Engineer: The target is a MaoC-like domain-containing protein from Bacillales, possibly just one domain of it: MMIMGFIGQAIGVWFHPDQLLRFSVRFQAMTRPGESITIKGTVIGETDDTWKCQAFAVNEEGETKVSALFEVKKA

The starting binder is a nanobody, numbered sequentially along its chain rather than by an antibody scheme: QVQLQESGGGLVQPGGSLRLSCAASGTIVSINGIGWYRQAPGKERELVASINTYGIELYAESVEGRFTISRDNVKNTLYLQMNSLKPEDTAMYYCRDNTNGSWGQGTQVTVSS

This is the structural model for those sequences.
């Protein structure tokens, strides 16, 4: 499973799809065989109408593999 | 379809802990996104934590490291473990089905000396 595709799918099921305003992903490191990857999300800010969020795919040692920024409409 | 009922709030001293519960009438694992929100007096409701169907957790920066969201598929219940509580965490806490927009009635958390 491609980790970037999984992070996009994970974001798409947190909220109604119509709430996702933007989404961008940055590859930062290759996943190595045998690594366990955890995805974590953080709300880093807000406007009157949106939450600004990050998501990270990290290994068991905390090394970031993929980072994503996304903005979600408040419903 | 899913009905949500929060419990576990109360009065606690700074540095204390509480565990909030959100009982769901339907299967909680089938809810695409479910989360905890809070509203302090005079402020807008803010997102505190959310967990999706994949079990992936999202936290507000202000609570990261102190709060843990989890779910129990057997009891069909969402939890928020709140540690190292601060007066700033004082608010009415709500459980919400993020996909359908359903809200619970809320449980009050008060952190005061």
């Amino acid at each position: 499973m491609m980790i970037m595709g999984f992070i996009g799918q994970a974001i798409g099921v947190w909220f109604h799809p119509d709430q996702l305003l933007r989404f961008s992903v940055r590859f930062q490191a290759m996943t190595r065989p045998g690594e366990s990857i955890t995805i974590k999300g953080t709300v880093i800010g807000e406007t009157d109408d949106t939450w600004k969020c990050q998501a990270f795919a990290v290994n068991e040692e905390g090394e970031t593999k993929v980072s994503a920024l996304f903005e979600v409409k408040k419903a | 379809q899913v009905q949500l009922q929060e419990s576990g709030g109360g009065l606690v001293q700074p540095g204390g802990s509480l565990r909030l519960s959100c009982a769901a009438s339907g299967t909680i694992v089938s809810i695409n996104g479910i989360g905890w929100y809070r509203q302090a007096p005079g402020k807008e409701r803010e997102l505190v934590a959310s967990i999706n169907t994949y079990g992936i957790e999202l936290y507000a920066e202000s609570v990261e490291g102190r709060f843990t969201i989890s779910r129990d598929n057997v009891k069909n219940t969402l939890y928020l473990q709140m540690n190292s509580l601060k007066p700033e965490d004082t608010a009415m806490y709500y459980c919400r089905d993020n996909t359908n927009g359903s809200w619970g009635q809320g449980t009050q958390v008060t952190v005061s000396s």

Where does it sit?

Analyst: Its CDR2 runs along the target's strand at G41 to V43, pairing backbone to backbone, and reaches the helical A10 and V13 and the loop residue W14. Binder framework residues Y37 and L47 meet target W51, while CDR3 touches target F15 and A75. All structures and binding effects here are computed predictions, not measurements.

Engineer: Binder I31 and I34, in CDR1, have no steady target contact. Would you expect I31→R + I34→M to help engagement?

Analyst: Yes, a large gain is predicted, and this becomes the parent. Neither new residue contacts the target steadily. Elsewhere, binder S50 meets target W14 and binder E61 meets target I44, while binder G33 loses its backbone hydrogen bond to target V13. That suggests an indirect reseating, though this variant cannot separate the two edits.

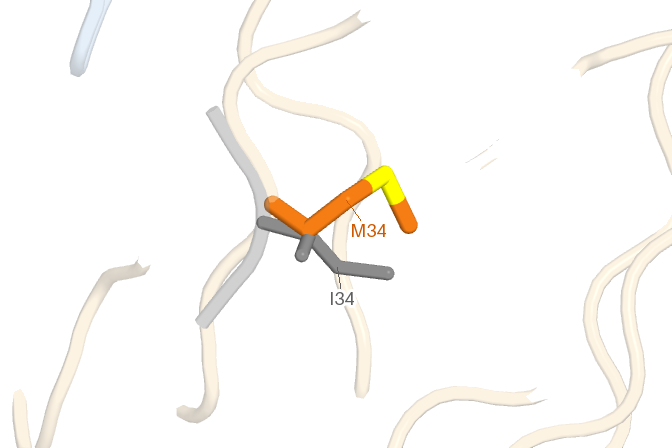
I34→M has no target residue close enough to draw; close-ups show old side chains in gray, new ones in orange and target residues in blue. Each close-up shows one of several predicted models, with close polar atoms joined by dashes; the text goes by what most predictions agree on, which may be fewer bonds.

Engineer: Binder L58, in CDR2, rests against target W14, G41, V43 and F70. Is L58→Y bad news for binding?

Analyst: Yes, predicted binding suffers badly, and no reliable pose emerges. Tyrosine probably brings too much bulk, plus a hydroxyl, into a largely hydrophobic pocket.

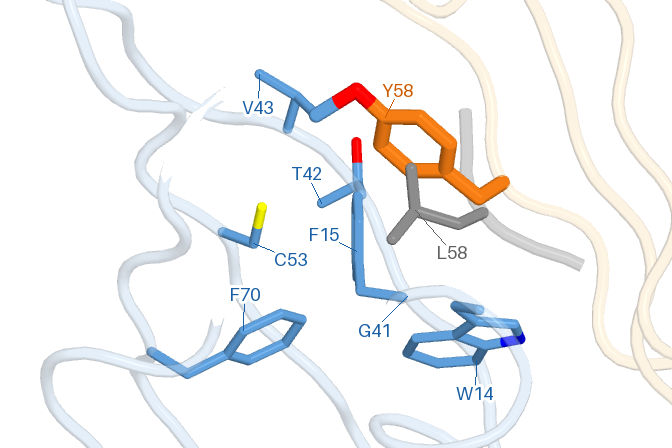
L58→Y with target W14, F15, V43, F70 and neighbours.

Engineer: Next door, binder Y59 makes backbone hydrogen bonds with target G41 and V43. Assess whether Y59→W damages binding.

Analyst: It does; predicted binding falls. W59 keeps those bonds, but binder E61 loses its backbone bond to target V43, and binder L58 trades target F70 for F15. The larger ring may disturb the neighbouring strand pairing.

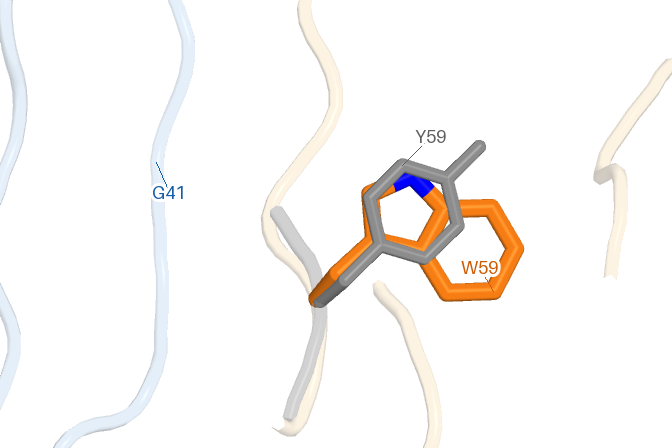
Y59→W with target G41.

Engineer: Binder S50, in CDR2, lies against target W14, and Y59 still pairs with the target strand. Is binding impaired by S50→R + Y59→H?

Analyst: Yes, severely in the prediction, which cannot place the binder confidently. A long, charged arginine may not fit where serine sits beside tryptophan, but histidine could also be responsible.

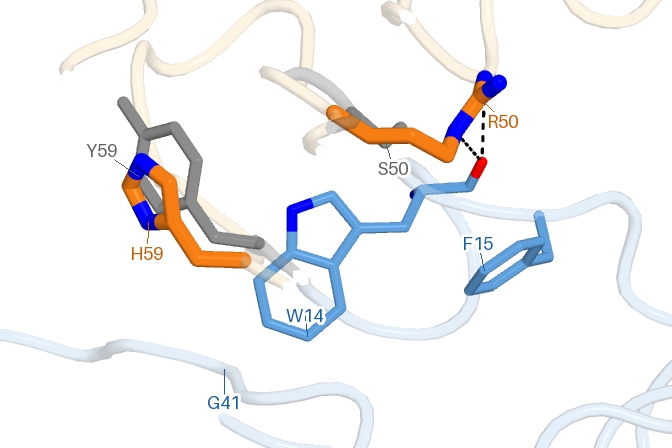
S50→R + Y59→H with target W14, F15 and G41.

Engineer: In CDR2, binder I51 only grazes target W14. Binder N52 hydrogen-bonds to the backbone of target A10 and touches V13 and W14. Is I51→Y + N52→K better, worse or the same as the parent?

Analyst: Predicted to be far worse, with no dependable pose. Lysine would struggle to reproduce asparagine's short-range hydrogen bond, and tyrosine may crowd the binder's own fold. Either could explain it.

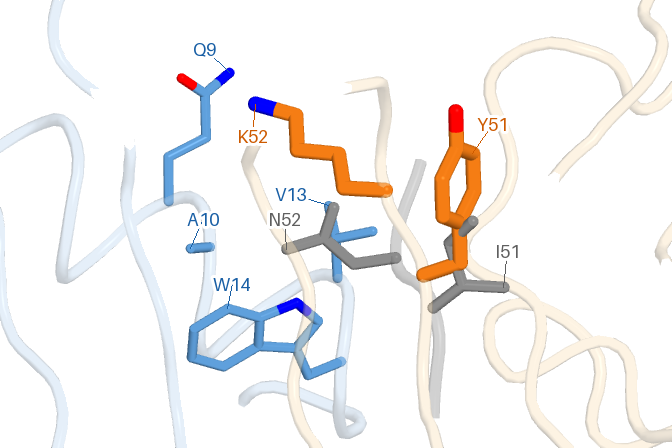
I51→Y + N52→K with target Q9, A10, V13 and W14.

Engineer: I'm thinking about G33→L + I51→M. Binder G33, in CDR1, brushes target V13 and W14, and I51 brushes W14. Worth it?

Analyst: Probably not; predicted binding drops sharply and the pose becomes uncertain. Replacing glycine adds bulk close to the target and restricts the backbone, although methionine's share is unknown.

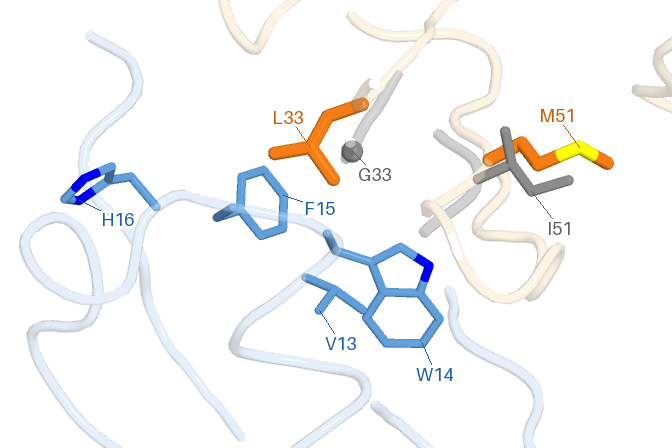
G33→L + I51→M with target V13, W14, F15 and H16.

Engineer: Binder G101, in CDR3, makes no lasting target contact. Would you expect G101→N to help?

Analyst: Yes, it should help, and this is the new parent. N101 makes no steady contact either, but binder R96 gains a hydrogen bond to target Q19, and binder S50 now meets target F15. Asparagine is less flexible than glycine, so it may steady CDR3 in a useful shape.

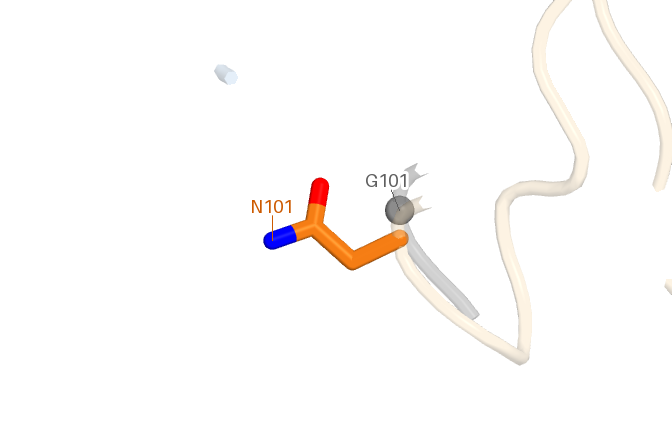
G101→N, with no target residue near enough to draw.

Engineer: In this parent, binder L58 touches target W14, G41, T42, V43, C53 and F70. Is L58→F bad news?

Analyst: Yes, a large loss is predicted, without a trustworthy pose. Phenylalanine lacks tyrosine's hydroxyl and still fares badly, so the ring itself probably fits poorly.

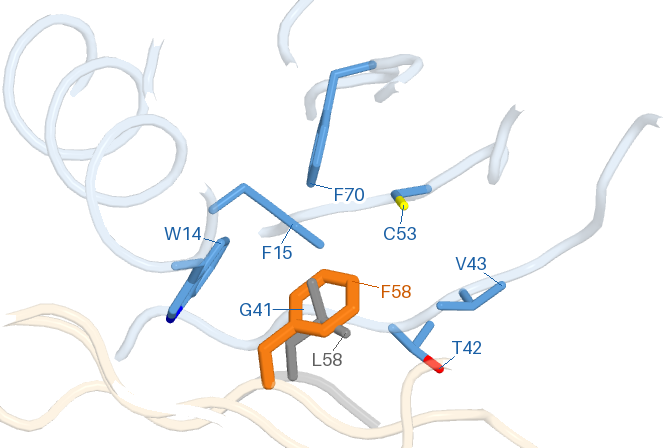
L58→F with target W14, V43, C53, F70 and neighbours.

Engineer: Assess whether L58→V, a smaller side chain in that same pocket, damages binding.

Analyst: It does; modelled binding suffers heavily, again with no clear placement. Valine is shorter and branches nearer the backbone, so it probably leaves the pocket underfilled. Hydrophobicity alone seems insufficient.

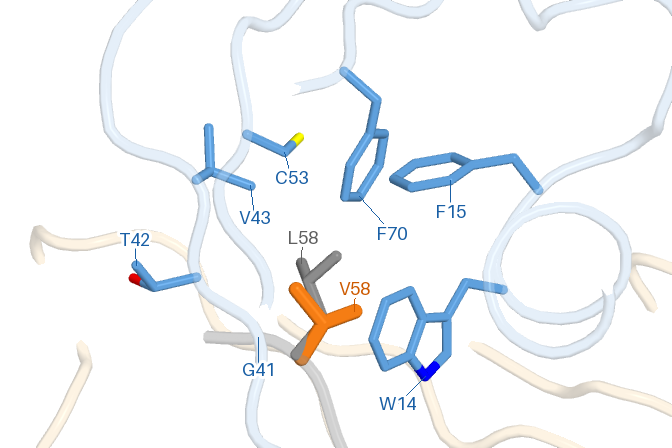
L58→V with target W14, V43, C53, F70 and neighbours.

Engineer: Binder R96, in CDR3, hydrogen-bonds to target Q19. Is binding impaired by R96→I?

Analyst: Yes, the predicted impairment is large. I96 merely skims target A75. Binder E46 picks up target W51, but binder S50, L58 and E61 lose target F15, T42 and I44, respectively. Isoleucine has neither arginine's reach nor its side-chain hydrogen-bond donors, and losing that link may shift the whole binder.

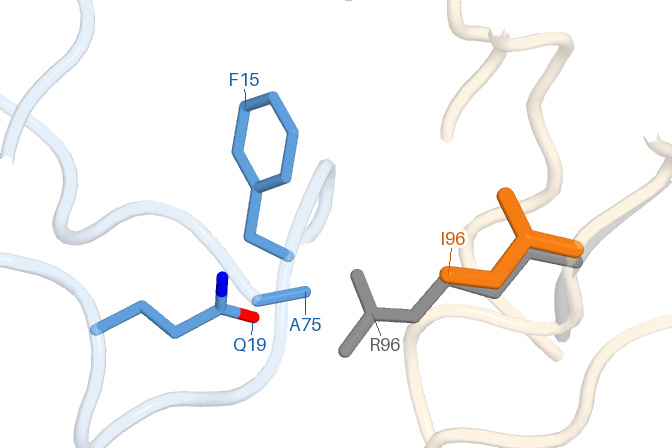
R96→I with target F15, Q19 and A75.

Engineer: Binder Y54, in CDR2, covers target F6, Q9, A10 and V13. Is Y54→H better, worse or the same?

Analyst: Much worse, by prediction. H54 makes only glancing contact with target Q9, A10 and V13, while binder S50 loses target F15 and binder L58 loses target T42. The smaller, more polar ring probably covers this helical surface poorly.

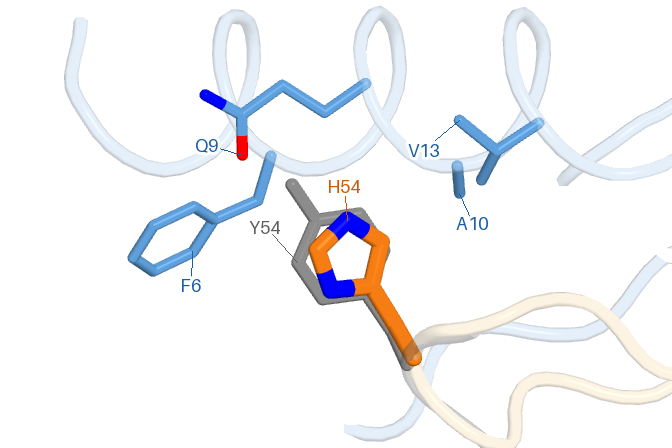
Y54→H with target F6, Q9, A10 and V13.

Engineer: Binder M34 now just brushes target W14. Is M34→I, restoring the starting residue, worth it?

Analyst: Probably not; a steep fall in binding is predicted. I34 has no steady target contact. The backbone bond between binder G33 and target V13 returns, but binder S50, Y54 and L58 lose target F15, A10 and C53, respectively. Since R31 stays, this isolates methionine as important, perhaps through internal packing that positions the loops. R31's own contribution remains unknown.

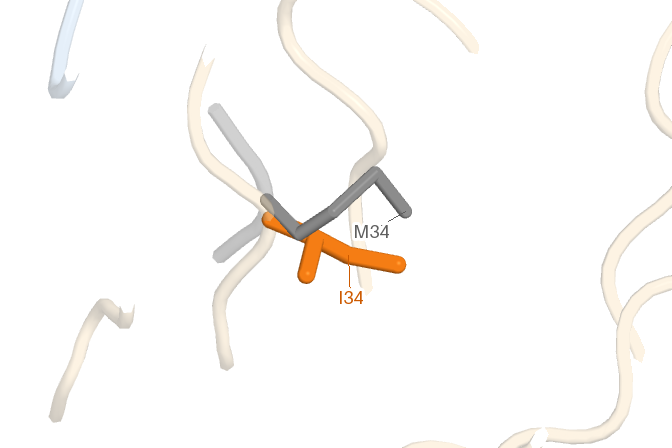
M34→I, with no target residue within drawing range.

Engineer: Binder I51 still has only that light touch on target W14. Would you expect I51→N alone to help?

Analyst: No, it should hinder engagement considerably. N51 grazes W14 too, and binder T53 gains target V13, but binder S50 loses target F15 and binder E61 loses target I44. Position 51 usually faces into a nanobody's fold, so a polar residue may undermine the support for CDR2.

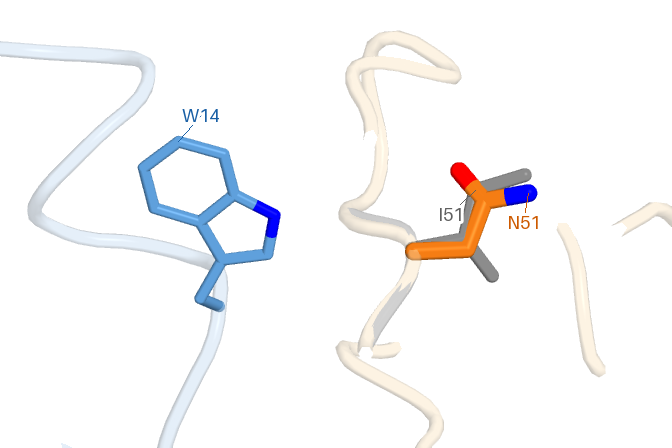
I51→N with target W14.

Engineer: Back at binder L58, in the pocket between target W14, V43, C53 and F70, is L58→I bad news?

Analyst: Yes, predicted binding suffers greatly. I58 keeps most of leucine's contacts but misses target F70, and binder E61 loses target I44. These side chains are isomers, so branching position seems to matter: leucine's shape probably lets it reach F70.

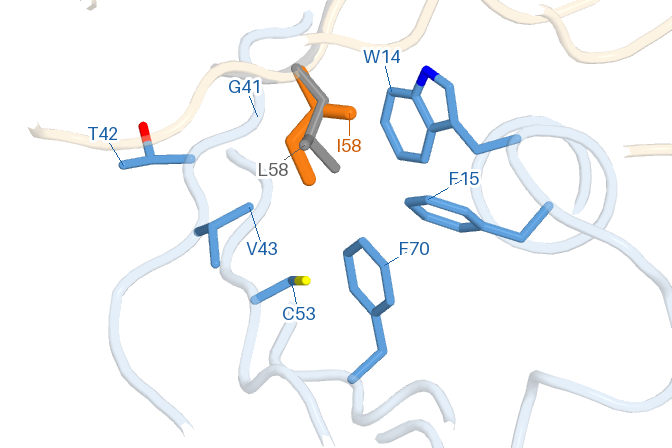
L58→I with target W14, V43, C53, F70 and neighbours.

Engineer: Assess whether L58→E damages binding, given leucine's mostly nonpolar partners there.

Analyst: It does; the computed loss is large and the binder finds no convincing position. Burying a carboxylate there would probably cost its hydration without supplying a positive partner.

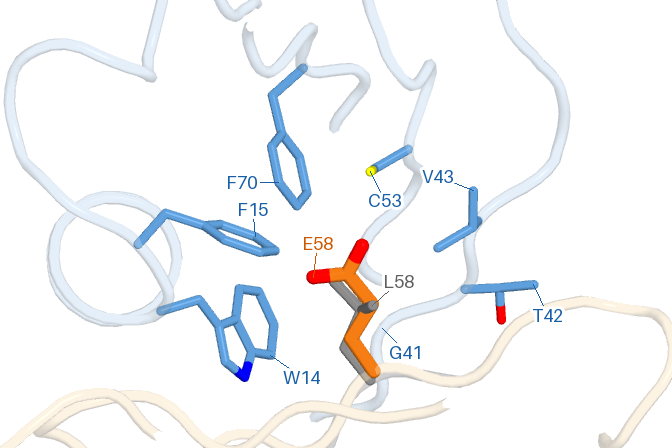
L58→E, laid onto the parent's pose, with target W14, V43, C53, F70 and neighbours.

Engineer: Is binding impaired by I51→D, at the binder residue that skims target W14?

Analyst: Yes, strongly in the prediction, and the pose is unresolved. As with asparagine, the likely problem is lost hydrophobic support within the binder, here with a charge added.

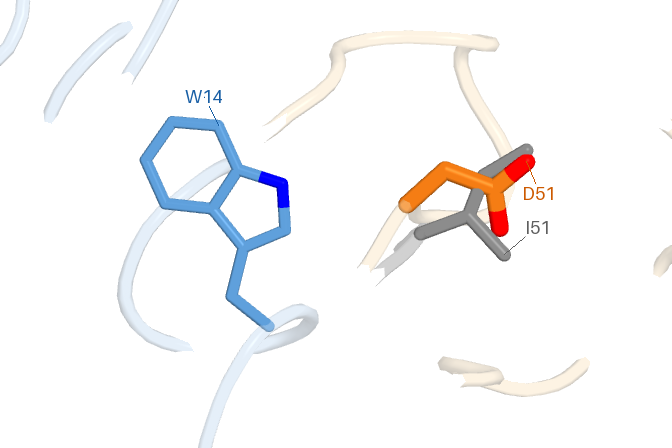
I51→D with target W14.

Engineer: Binder Y54 lies across target F6, Q9, A10 and V13. Is Y54→W better, worse or the same?

Analyst: Predicted worse, though less so than histidine. W54 keeps target F6 and Q9 but gives up A10 and V13, and binder I56 loses target F6. Tyrosine seems to match this surface better than either the larger or the smaller ring.

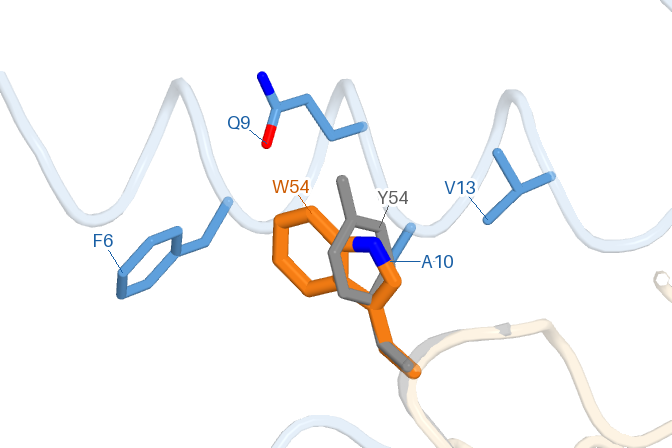
Y54→W with target F6, Q9, A10 and V13.

Engineer: Binder I56, in CDR2, touches target F6, W14 and I39, and has a backbone hydrogen bond to W14. Is I56→D worth it?

Analyst: Probably, yes. A gain in binding is predicted, so it becomes the parent. D56 keeps the bond and the contacts with target W14 and I39, but not F6. Binder Y54 loses target F6 and A10, and binder L58 loses target T42. The contacts don't explain the gain; aspartate might suit the CDR2 turn.

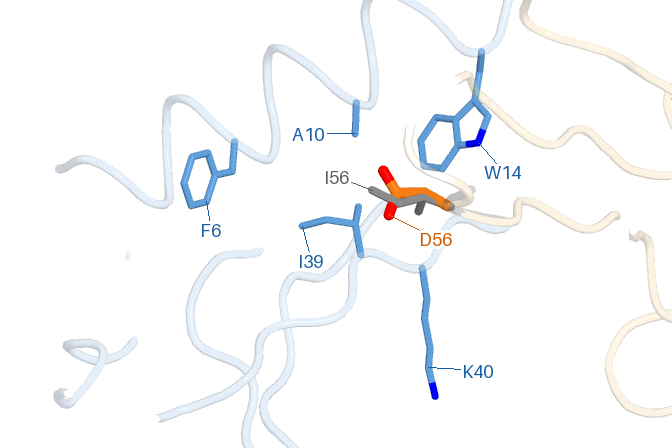
I56→D with target F6, A10, W14, I39 and K40.

Engineer: Which design comes out best overall?

Analyst: The one carrying I31→R + I34→M + I56→D + G101→N. It is predicted to bind far better than the start, with a confidently modelled interface: QVQLQESGGGLVQPGGSLRLSCAASGTIVSRNGMGWYRQAPGKERELVASINTYGDELYAESVEGRFTISRDNVKNTLYLQMNSLKPEDTAMYYCRDNTNNSWGQGTQVTVSS

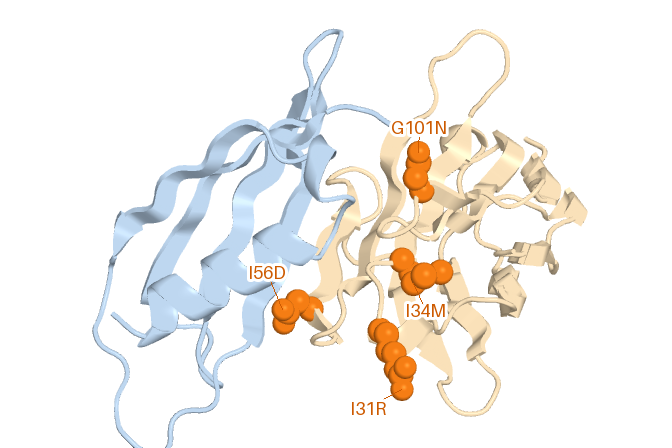
The final complex, with the target pale blue, the binder pale orange and side chains that differ from the start as orange spheres.

Engineer: So what does this target want from a binder?

Analyst: The predictions favor backbone pairing of binder E57, Y59 and E61 with the target strand at G41 to V43, with leucine at binder 58 reaching into the pocket of target W14, F15, V43 and F70. Aromatic, shorter, differently branched and acidic replacements for that leucine all fare badly.

Around this core, they favor tyrosine at binder 54 against the target helix, arginine at 96 reaching target Q19, and tyrosine over tryptophan at 59. Binder Y37 and L47 cover target W51, though neither is varied. Keeping binder G33, S50 and N52 looks prudent, but the evidence comes only from paired edits.

Aspartate is favored over isoleucine at binder 56, and residues with little or no target contact matter too: methionine at 34, isoleucine at 51 and asparagine at 101, probably by shaping the loops. The predictions argue against polar residues at 51, resizing the ring at 54, and assuming that a similar side chain will fit as well.